# Reshaping a minibinder against a TlpA family protein

The target is a TlpA disulfide reductase family protein from Candidatus Accumulibacter.

Target sequence: MLKTTRTAPPGSRRAWLQFAMATLVTPWVFSAHADLEIGQPVQALDIELIDGTLTTADQWRSKTVIYLFWATWCPICVGEMAAYQALRNRHKSQGLELLALALDQEVSEVRAFAADVGYDFPMAMRSDAVRGAFGDIRGTPTVFIVDRRGIVGFKHLGAIAPDDLGRIVETLLEPVVPPAGQMRPSSSV

Starting minibinder: SDENFSFEELLQMLKDFYEKMIEDYKNGTADPKEIKREAYEIYRKIKANGYSIPKIFAEFYEWALQ

Co-folded model of the target and the binder:
């Protein structure tokens, strides 16, 4: 829940990152697509990456996927990317993948950005198919985390603290139903 | 004009924009359309002066974390 009181923030610009909405995309007043919610299935899609690589729905379905909706002109989105890169590095062998879906109008801007940063996670433009599957995005950054069953396990609009994101990912990487007779604690460290 | 700004001036514009946005939300005077317009203007200036978007936004973000 975003802070709604006029009490002083925790005393730092950092605290406001977690509670301020990134309003850098046009708000959708009358969306033609239903919003995708936690607990709903979403179909994995064939995705063309910005470098021309063609990927298949099966490649994404085999993984727990963070779908990060962002733009090159979104300062908060860009600032958080190092944390997303680190999280992918830490959990890639456990089946975590990241797909960054850009809302920019021109692929050339996203390609120039990618060349500048050197992050190695997949990037693509938000296609019409992606819009159909995830619904309209009301602001950036927006994150969906979809587990291997294709079920939305987490959805968030706005900045998210790296520690919170890490904890959420770890929970969603654990098996939904462990082998008979064994039950893990709700989180591992 | 969007040209003739230094990296440091543009970084300061981002910081000032962010602090103003926070102040407007605290005072109940925030206008999302105006906030978006101002953010995009700074973005255009950064591009017009040939600076790296990821570099300047990373410096801004590190400042905002302090």
């Amino acid at each position: 829940m975003l802070k709604t009181t006029r009490t002083a923030p925790p005393g730092s610009r950092r605290a406001w990152l977690q509670f301020a909405m990134a309003t850098l995309v046009t708000p959708w007043v009358f969306s033609a697509h239903a919003d995708l919610e936690i607990g709903q299935p979403v179909q994995a899609l064939d995705i063309e990456l910005i470098d021309g690589t063609l990927t298949t729905a099966d490649q994404w379905r085999s993984k727990t996927v963070i779908y990060l909706f962002w733009a090159t002109w979104c300062p908060i989105c860009v600032g958080e990317m190092a944390a997303y890169q680190a999280l992918r590095n830490r959990h890639k062998s456990q089946g975590l993948e990241l797909l960054a879906l850009a809302l920019d109008q021109e692929v050339s801007e996203v390609r120039a950005f990618a060349a500048d940063v050197g992050y190695d996670f997949p990037m693509a433009m938000r296609s019409d198919a992606v819009r159909g599957a995830f619904g309209d995005i009301r602001g950036t950054p927006t994150v969906f985390i979809v587990d291997r069953r294709g079920i939305v396990g987490f959805k968030h609009l706005g900045a998210i603290a790296p520690d919170d994101l890490g904890r959420i990912v770890e929970t969603l990487l654990e098996p939904v139903v462990p082998p008979a007779g064994q039950m893990r604690p709700s989180s591992s460290v | 004009s969007d040209e003739n700004f230094s990296f440091e001036e543009l970084l300061q514009m981002l910081k000032d924009f962010y602090e103003k946005m926070i102040e407007d939300y605290k005072n109940g005077t925030a206008d999302p359309k105006e906030i978006k317009r101002e953010a995009y203007e700074i973005y255009r200036k950064i591009k017009a002066n040939g600076y790296s978007i990821p570099k300047i936004f990373a410096e801004f973000y590190e400042w905002a974390l302090q």

Every structure and effect described here is predicted, and none comes from a measurement.

## The third helix and its neighbors

The first candidate makes two swaps in the binder's third helix, Pro54Lys and Tyr61Phe. As long as both are included, the binder is predicted to outbind the starting design. Pro54 lies against the target's Phe113, Asp116 and Val117, whereas the longer lysine runs along Val117, Gly118 and Tyr119. Phe61 keeps the tyrosine's contacts with the target's Gly79 and Glu80 and adds Ile76, Ala159 and Pro162. Dropping the hydroxyl may let the ring settle among these nonpolar residues, though the whole binder also shifts and neither swap can claim the gain alone. Both are carried forward in the running best.

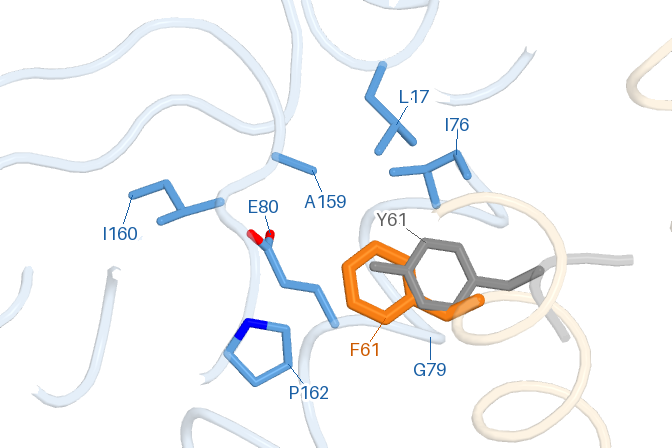
Tyr61Phe near target residues Ile76, Gly79, Glu80, Ala159 and Pro162, with the old side chain gray, the new one orange and the target's residues blue. Dashes in these pictures mark polar contacts in a single prediction; the description keeps to bonds found in a majority of the models.

Next come Tyr40Ser and Tyr43Met, in the second helix. After these swaps, the computed affinity for the target is lower. Tyr40 hydrogen-bonds to the target's Thr72, while the short serine only grazes Trp73. Met43 still meets the target's Phe113 but cannot reproduce the tyrosine's hydrogen bond to Asp116. Lost reach and lost polar contacts are plausible causes, and both tyrosines stay.

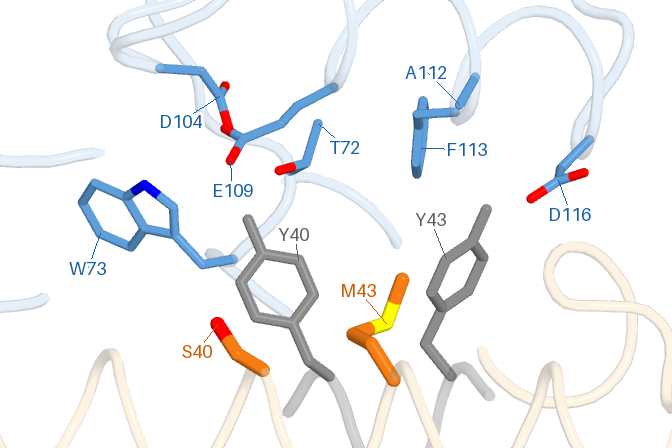
Tyr40Ser and Tyr43Met with target residues Thr72, Trp73, Phe113 and Asp116.

Another candidate pairs Phe17Val in the first helix with Lys47His in the second. Carrying them, the binder is expected to attach far less firmly. In the running best, Phe17 rests on the target's Pro75 and Lys47 forms a salt bridge with its Asp116. Histidine is shorter than lysine and mostly uncharged, so it probably makes a poor partner for aspartate. The variant cannot be placed reliably on the target, which leaves that explanation tentative, and it is dropped.

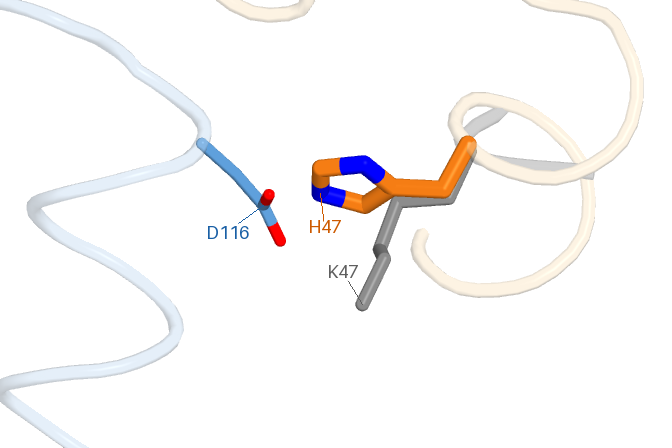
Lys47His beside the target's Asp116, with the variant laid onto the earlier design's pose.

With Tyr43Leu and Ala64Ser, the binder's modelled grip on the target loosens greatly. Leucine lacks both the ring that Tyr43 sets against the target's Phe113 and the hydroxyl it offers Asp116. Ala64, near the end of the third helix, makes a backbone-to-backbone hydrogen bond with the target's Arg14. Serine could make that bond too, but it favors helices less. No trustworthy complex emerges to separate these possibilities, and neither swap is kept.

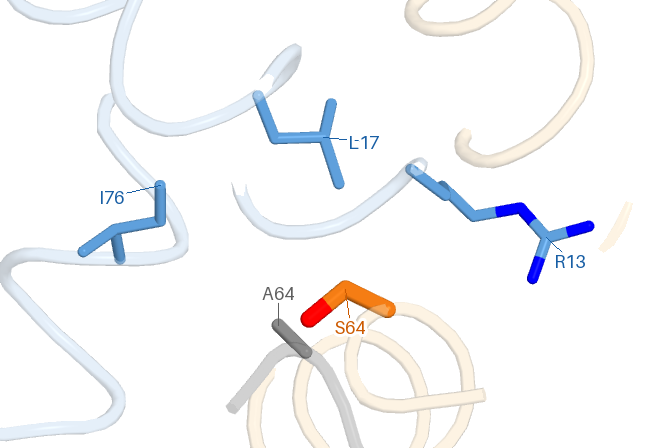
Ala64Ser near target residues Arg13, Leu17 and Ile76.

The following candidate combines Tyr25Met, Tyr40Asp, Tyr43Lys and Phe61Tyr. According to the prediction, it binds worse than the running best. Met25 gives up a hydrogen bond to the target's Thr23 and retains only glancing contacts. Asp40 loses the bond to the target's Thr72, which Lys43 picks up while leaving Phe113 and Asp116. With its hydroxyl restored, residue 61 touches the target's Leu17 but withdraws from Ile76, Ala159 and Pro162. This fits a preference for phenylalanine, although the other swaps may share the blame. The running best stands.

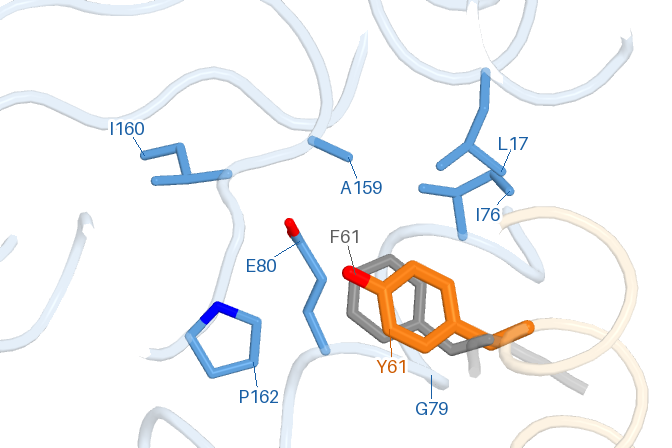
Phe61Tyr among target residues Leu17, Ile76, Gly79, Glu80, Ala159 and Pro162.

Taken as a set, Pro32Asp, Lys36Asn, Ala39Glu and Ala64Gly may well make the binder hold less tightly, the prediction suggests. The binder shifts, and Asp32 trades a faint contact with the target's Leu24 for a salt bridge to Arg138. Residues 36 and 39 both leave the target's Trp73, with Glu39 moving to Pro75. Gly64 loses the backbone bond to the target's Arg14, perhaps because glycine lets the helix end fray. A new salt bridge is no guarantee of a net gain, and the set is discarded.

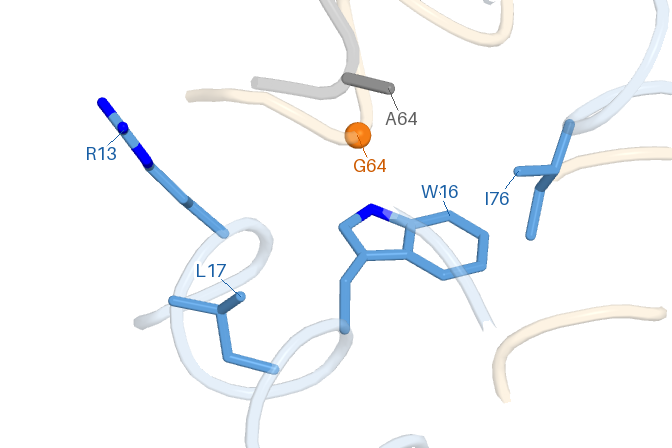
Ala64Gly with target residues Arg13, Trp16, Leu17 and Ile76.

The next swaps are Lys47Arg and Phe61Arg. As long as they are included, the binder is predicted to fall far short of the running best. Arg47 preserves the positive charge facing the target's Asp116, though in a different shape. Arg61 brings charge to the largely nonpolar site around the target's Ile76 and Pro162, where burying it would be costly. That is only an inference, since the variant finds no dependable position. Both original residues remain.

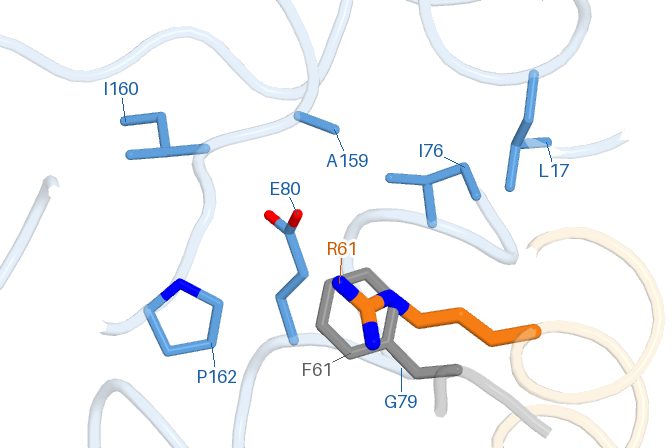
Phe61Arg with target residues Ile76, Gly79, Glu80, Ala159 and Pro162.

After Tyr40Lys, Phe60Tyr, Phe61Leu and Ala64Gly, the computed affinity is much lower. The swaps alter the residues that meet the target's Thr72, its Pro75 and Ile76, the surface around Gly79, and Arg14, respectively. Tyr60 adds a hydroxyl beside nonpolar partners, and Leu61 offers less surface than a ring. Either could hurt, but the placement is too uncertain to single out a cause. None of the swaps is adopted.

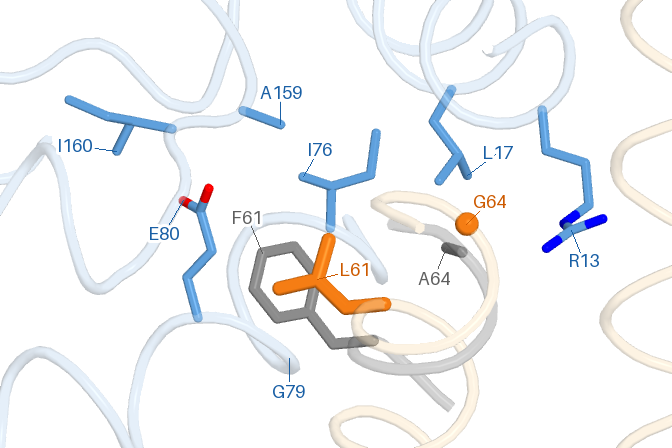
Phe61Leu and Ala64Gly near target residues Arg13, Leu17, Ile76, Gly79 and Glu80.

## Around the target's Leu24, Trp73 and Pro75

Carrying only Met21Ile, in its first helix, the binder is expected to attach more firmly. The binder's methionine touches the target's own Met21, whereas isoleucine meets Leu24. Elsewhere, the binder's Tyr40 gains contact with the target's Trp73, and its Tyr25 loses the hydrogen bond to Thr23. Here the gain belongs to a single swap, perhaps because the new side chain seats the helix a little differently against this nonpolar surface. It joins the running best.

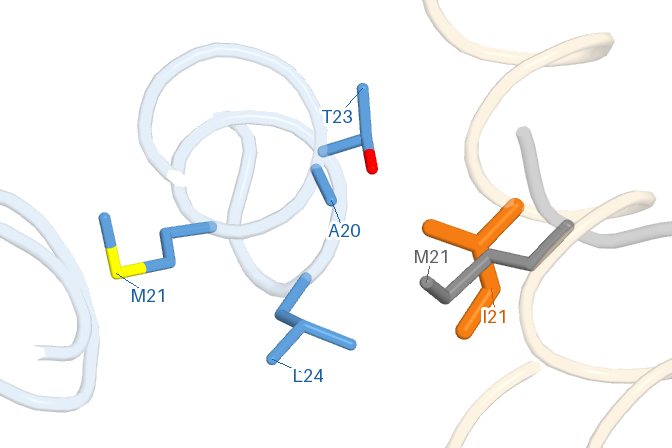
Met21Ile facing target residues Ala20, Met21, Thr23 and Leu24.

With Ile35Thr and Phe60Asn, the predicted grip loosens sharply. Residue 35 is marginal either way, brushing the target's Leu24 before and Trp73 after. Phe60, however, covers the target's Pro75 and Ile76, and the small, polar asparagine holds no lasting contact. The binder shifts, and its Tyr43 loses the bond to the target's Asp116. Uncovering the nonpolar pair seems the likelier cause, and the candidate is set aside.

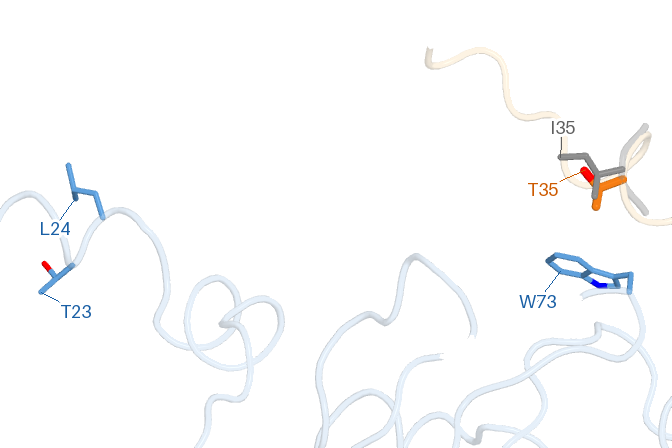
Ile35Thr near target residues Thr23, Leu24 and Trp73.

The next candidate has Lys47Arg and Phe60Leu. According to the prediction, it binds far worse than the running best. Both swaps look conservative, keeping a positive charge for the target's Asp116 and a nonpolar group for Pro75 and Ile76, yet no credible arrangement of the complex results. Shape may matter as much as chemical class, although neither swap is tested alone. Lys47 and Phe60 stay.

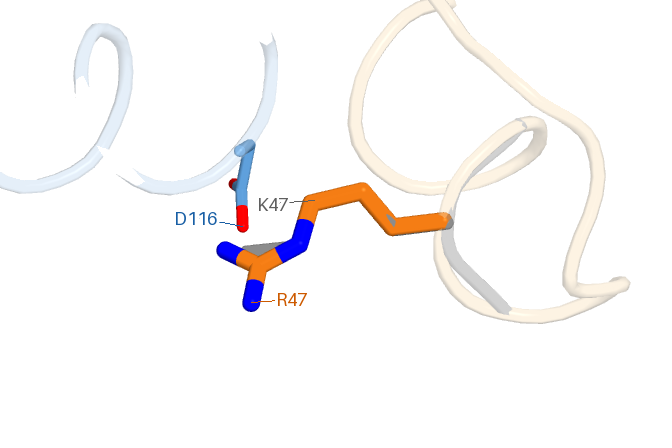
Lys47Arg beside the target's Asp116, with the variant superimposed on the earlier design's pose.

Taken together, Lys26Leu and Ala39Tyr may well give a tighter binder than the running best, by the prediction. Residue 26 has no persistent target contact on either side of this comparison. Tyr39 keeps the alanine's contact with the target's Trp73, extends to Pro75 and hydrogen-bonds to the backbone of Thr72. Meanwhile the binder's Phe17 leaves Pro75, and its Lys54 gains a bond to the backbone of the target's Val117. The tyrosine offers the more visible explanation, though its effect is not isolated. Both swaps are carried forward.

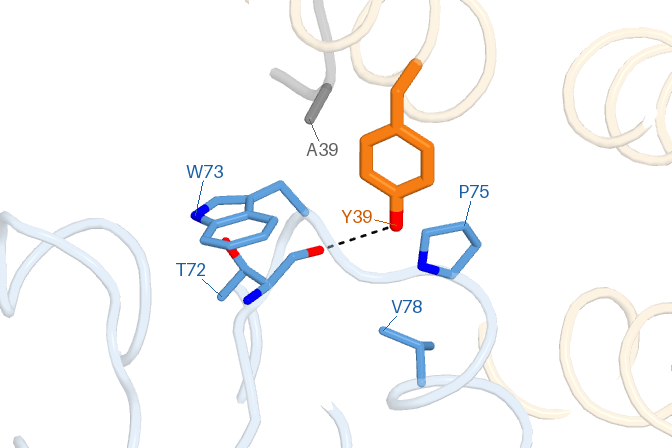
Ala39Tyr with target residues Thr72, Trp73, Pro75 and Val78.

## Across the three helices

Ile21Arg, Ile35Met, Tyr40Phe and Ala58Glu arrive together. As long as they are included, the binder is predicted to outbind the running best. Ile21 by now has no regular partner, while arginine reaches the target's Met21, probably with its hydrocarbon stem. Met35 adds just a light touch on the target's Leu24. Phe40 stays against the target's Thr72 and Trp73 without the hydrogen bond, suggesting that the ring matters more than the hydroxyl. Glu58 reaches the target's Ala82, where alanine only skims Gly79. The credit cannot be divided, and all four enter the running best.

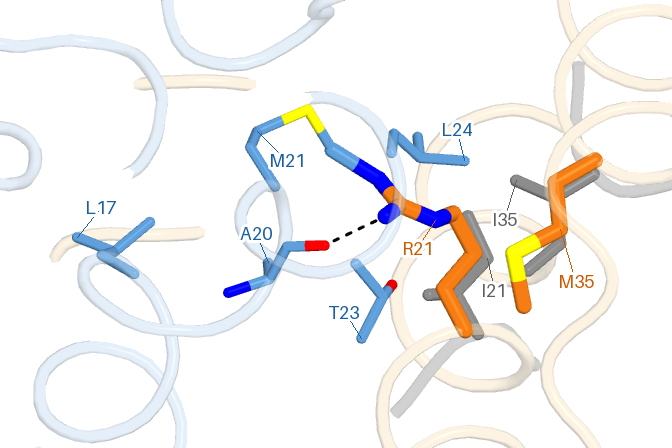
Ile21Arg and Ile35Met opposite target residues Leu17, Ala20, Met21, Thr23 and Leu24.

After Tyr25Asp, Pro32Tyr, Lys54Ala and Glu58Leu, the modelled affinity is far lower. Tyr25 spans the target's Trp16, Phe19 and Thr23, of which aspartate keeps only Trp16. Tyr32 gives up the proline's contact with Leu24. Ala54 touches the target's Phe113 but loses Val117 and Tyr119, and Leu58 meets Val78 instead of Ala82. As the binder shifts, its Tyr39 and Phe40 also lose interactions with the target's Thr72. The damage appears widely spread, and the running best is unchanged.

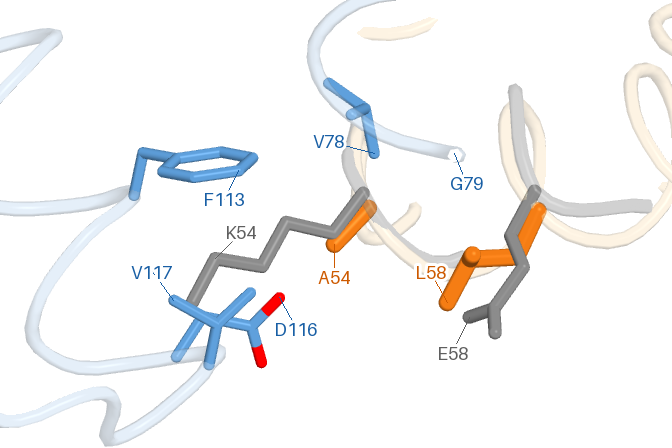
Lys54Ala and Glu58Leu near target residues Val78, Gly79, Phe113, Asp116 and Val117, with the old binder laid onto the new pose.

Carrying Phe17Trp, the binder is expected to attach with about equal firmness. The larger ring turns a slight touch on the target's Pro75 into a fuller contact. The binder also moves, so that its Tyr25 gains the target's Leu24 while its Pro32 loses it. The added contact brings no clear benefit, and Phe17 remains.

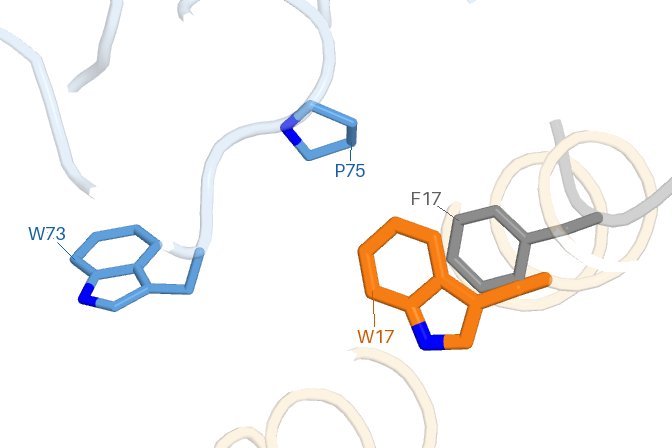
Phe17Trp beside target residues Trp73 and Pro75.

## The interface as a whole

The best design overall carries Ile21Arg (methionine at the start), Lys26Leu, Ile35Met, Ala39Tyr, Tyr40Phe, Pro54Lys, Ala58Glu and Tyr61Phe. It is predicted to bind far better than the starting design, with a confidently modelled interface.

Final minibinder: SDENFSFEELLQMLKDFYEKRIEDYLNGTADPKEMKREYFEIYRKIKANGYSIKKIFEEFFEWALQ

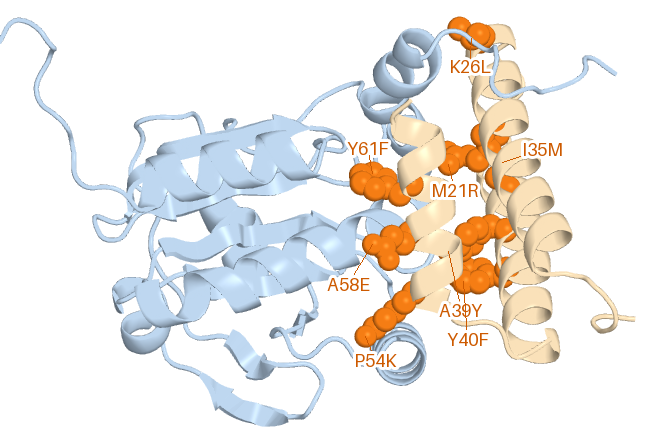
The final complex, with the target pale blue, the binder pale orange and side chains that differ from the start as orange spheres.

The predictions favor an aromatic face over the target's stretch from Thr72 to Glu80. The binder's Phe57 and Phe60 cover Pro75 along with Val78 and Ile76, while Phe61 extends to Ala159 and Pro162. At the target's Thr72 and Trp73, they favor a ring at binder position 40 and a tyrosine at 39 that can bond to the backbone.

On the neighboring patch, the favored residues combine surface contact with polar bonds: the binder's Tyr43 and Lys47 for the target's Asp116, and Lys54 for Val117. The binder's Ile22, Tyr25 and Leu26 meet the target's Trp16, while position 21 accepts either isoleucine or arginine.

The predictions argue against small or charged residues at binder positions 25 and 40. Every candidate that replaces Tyr43, Lys47, Phe60, Phe61 or Ala64 also fares worse, even with a similar residue. Those swaps always come with others, so they mark positions to treat cautiously, with the individual cost of each still unknown.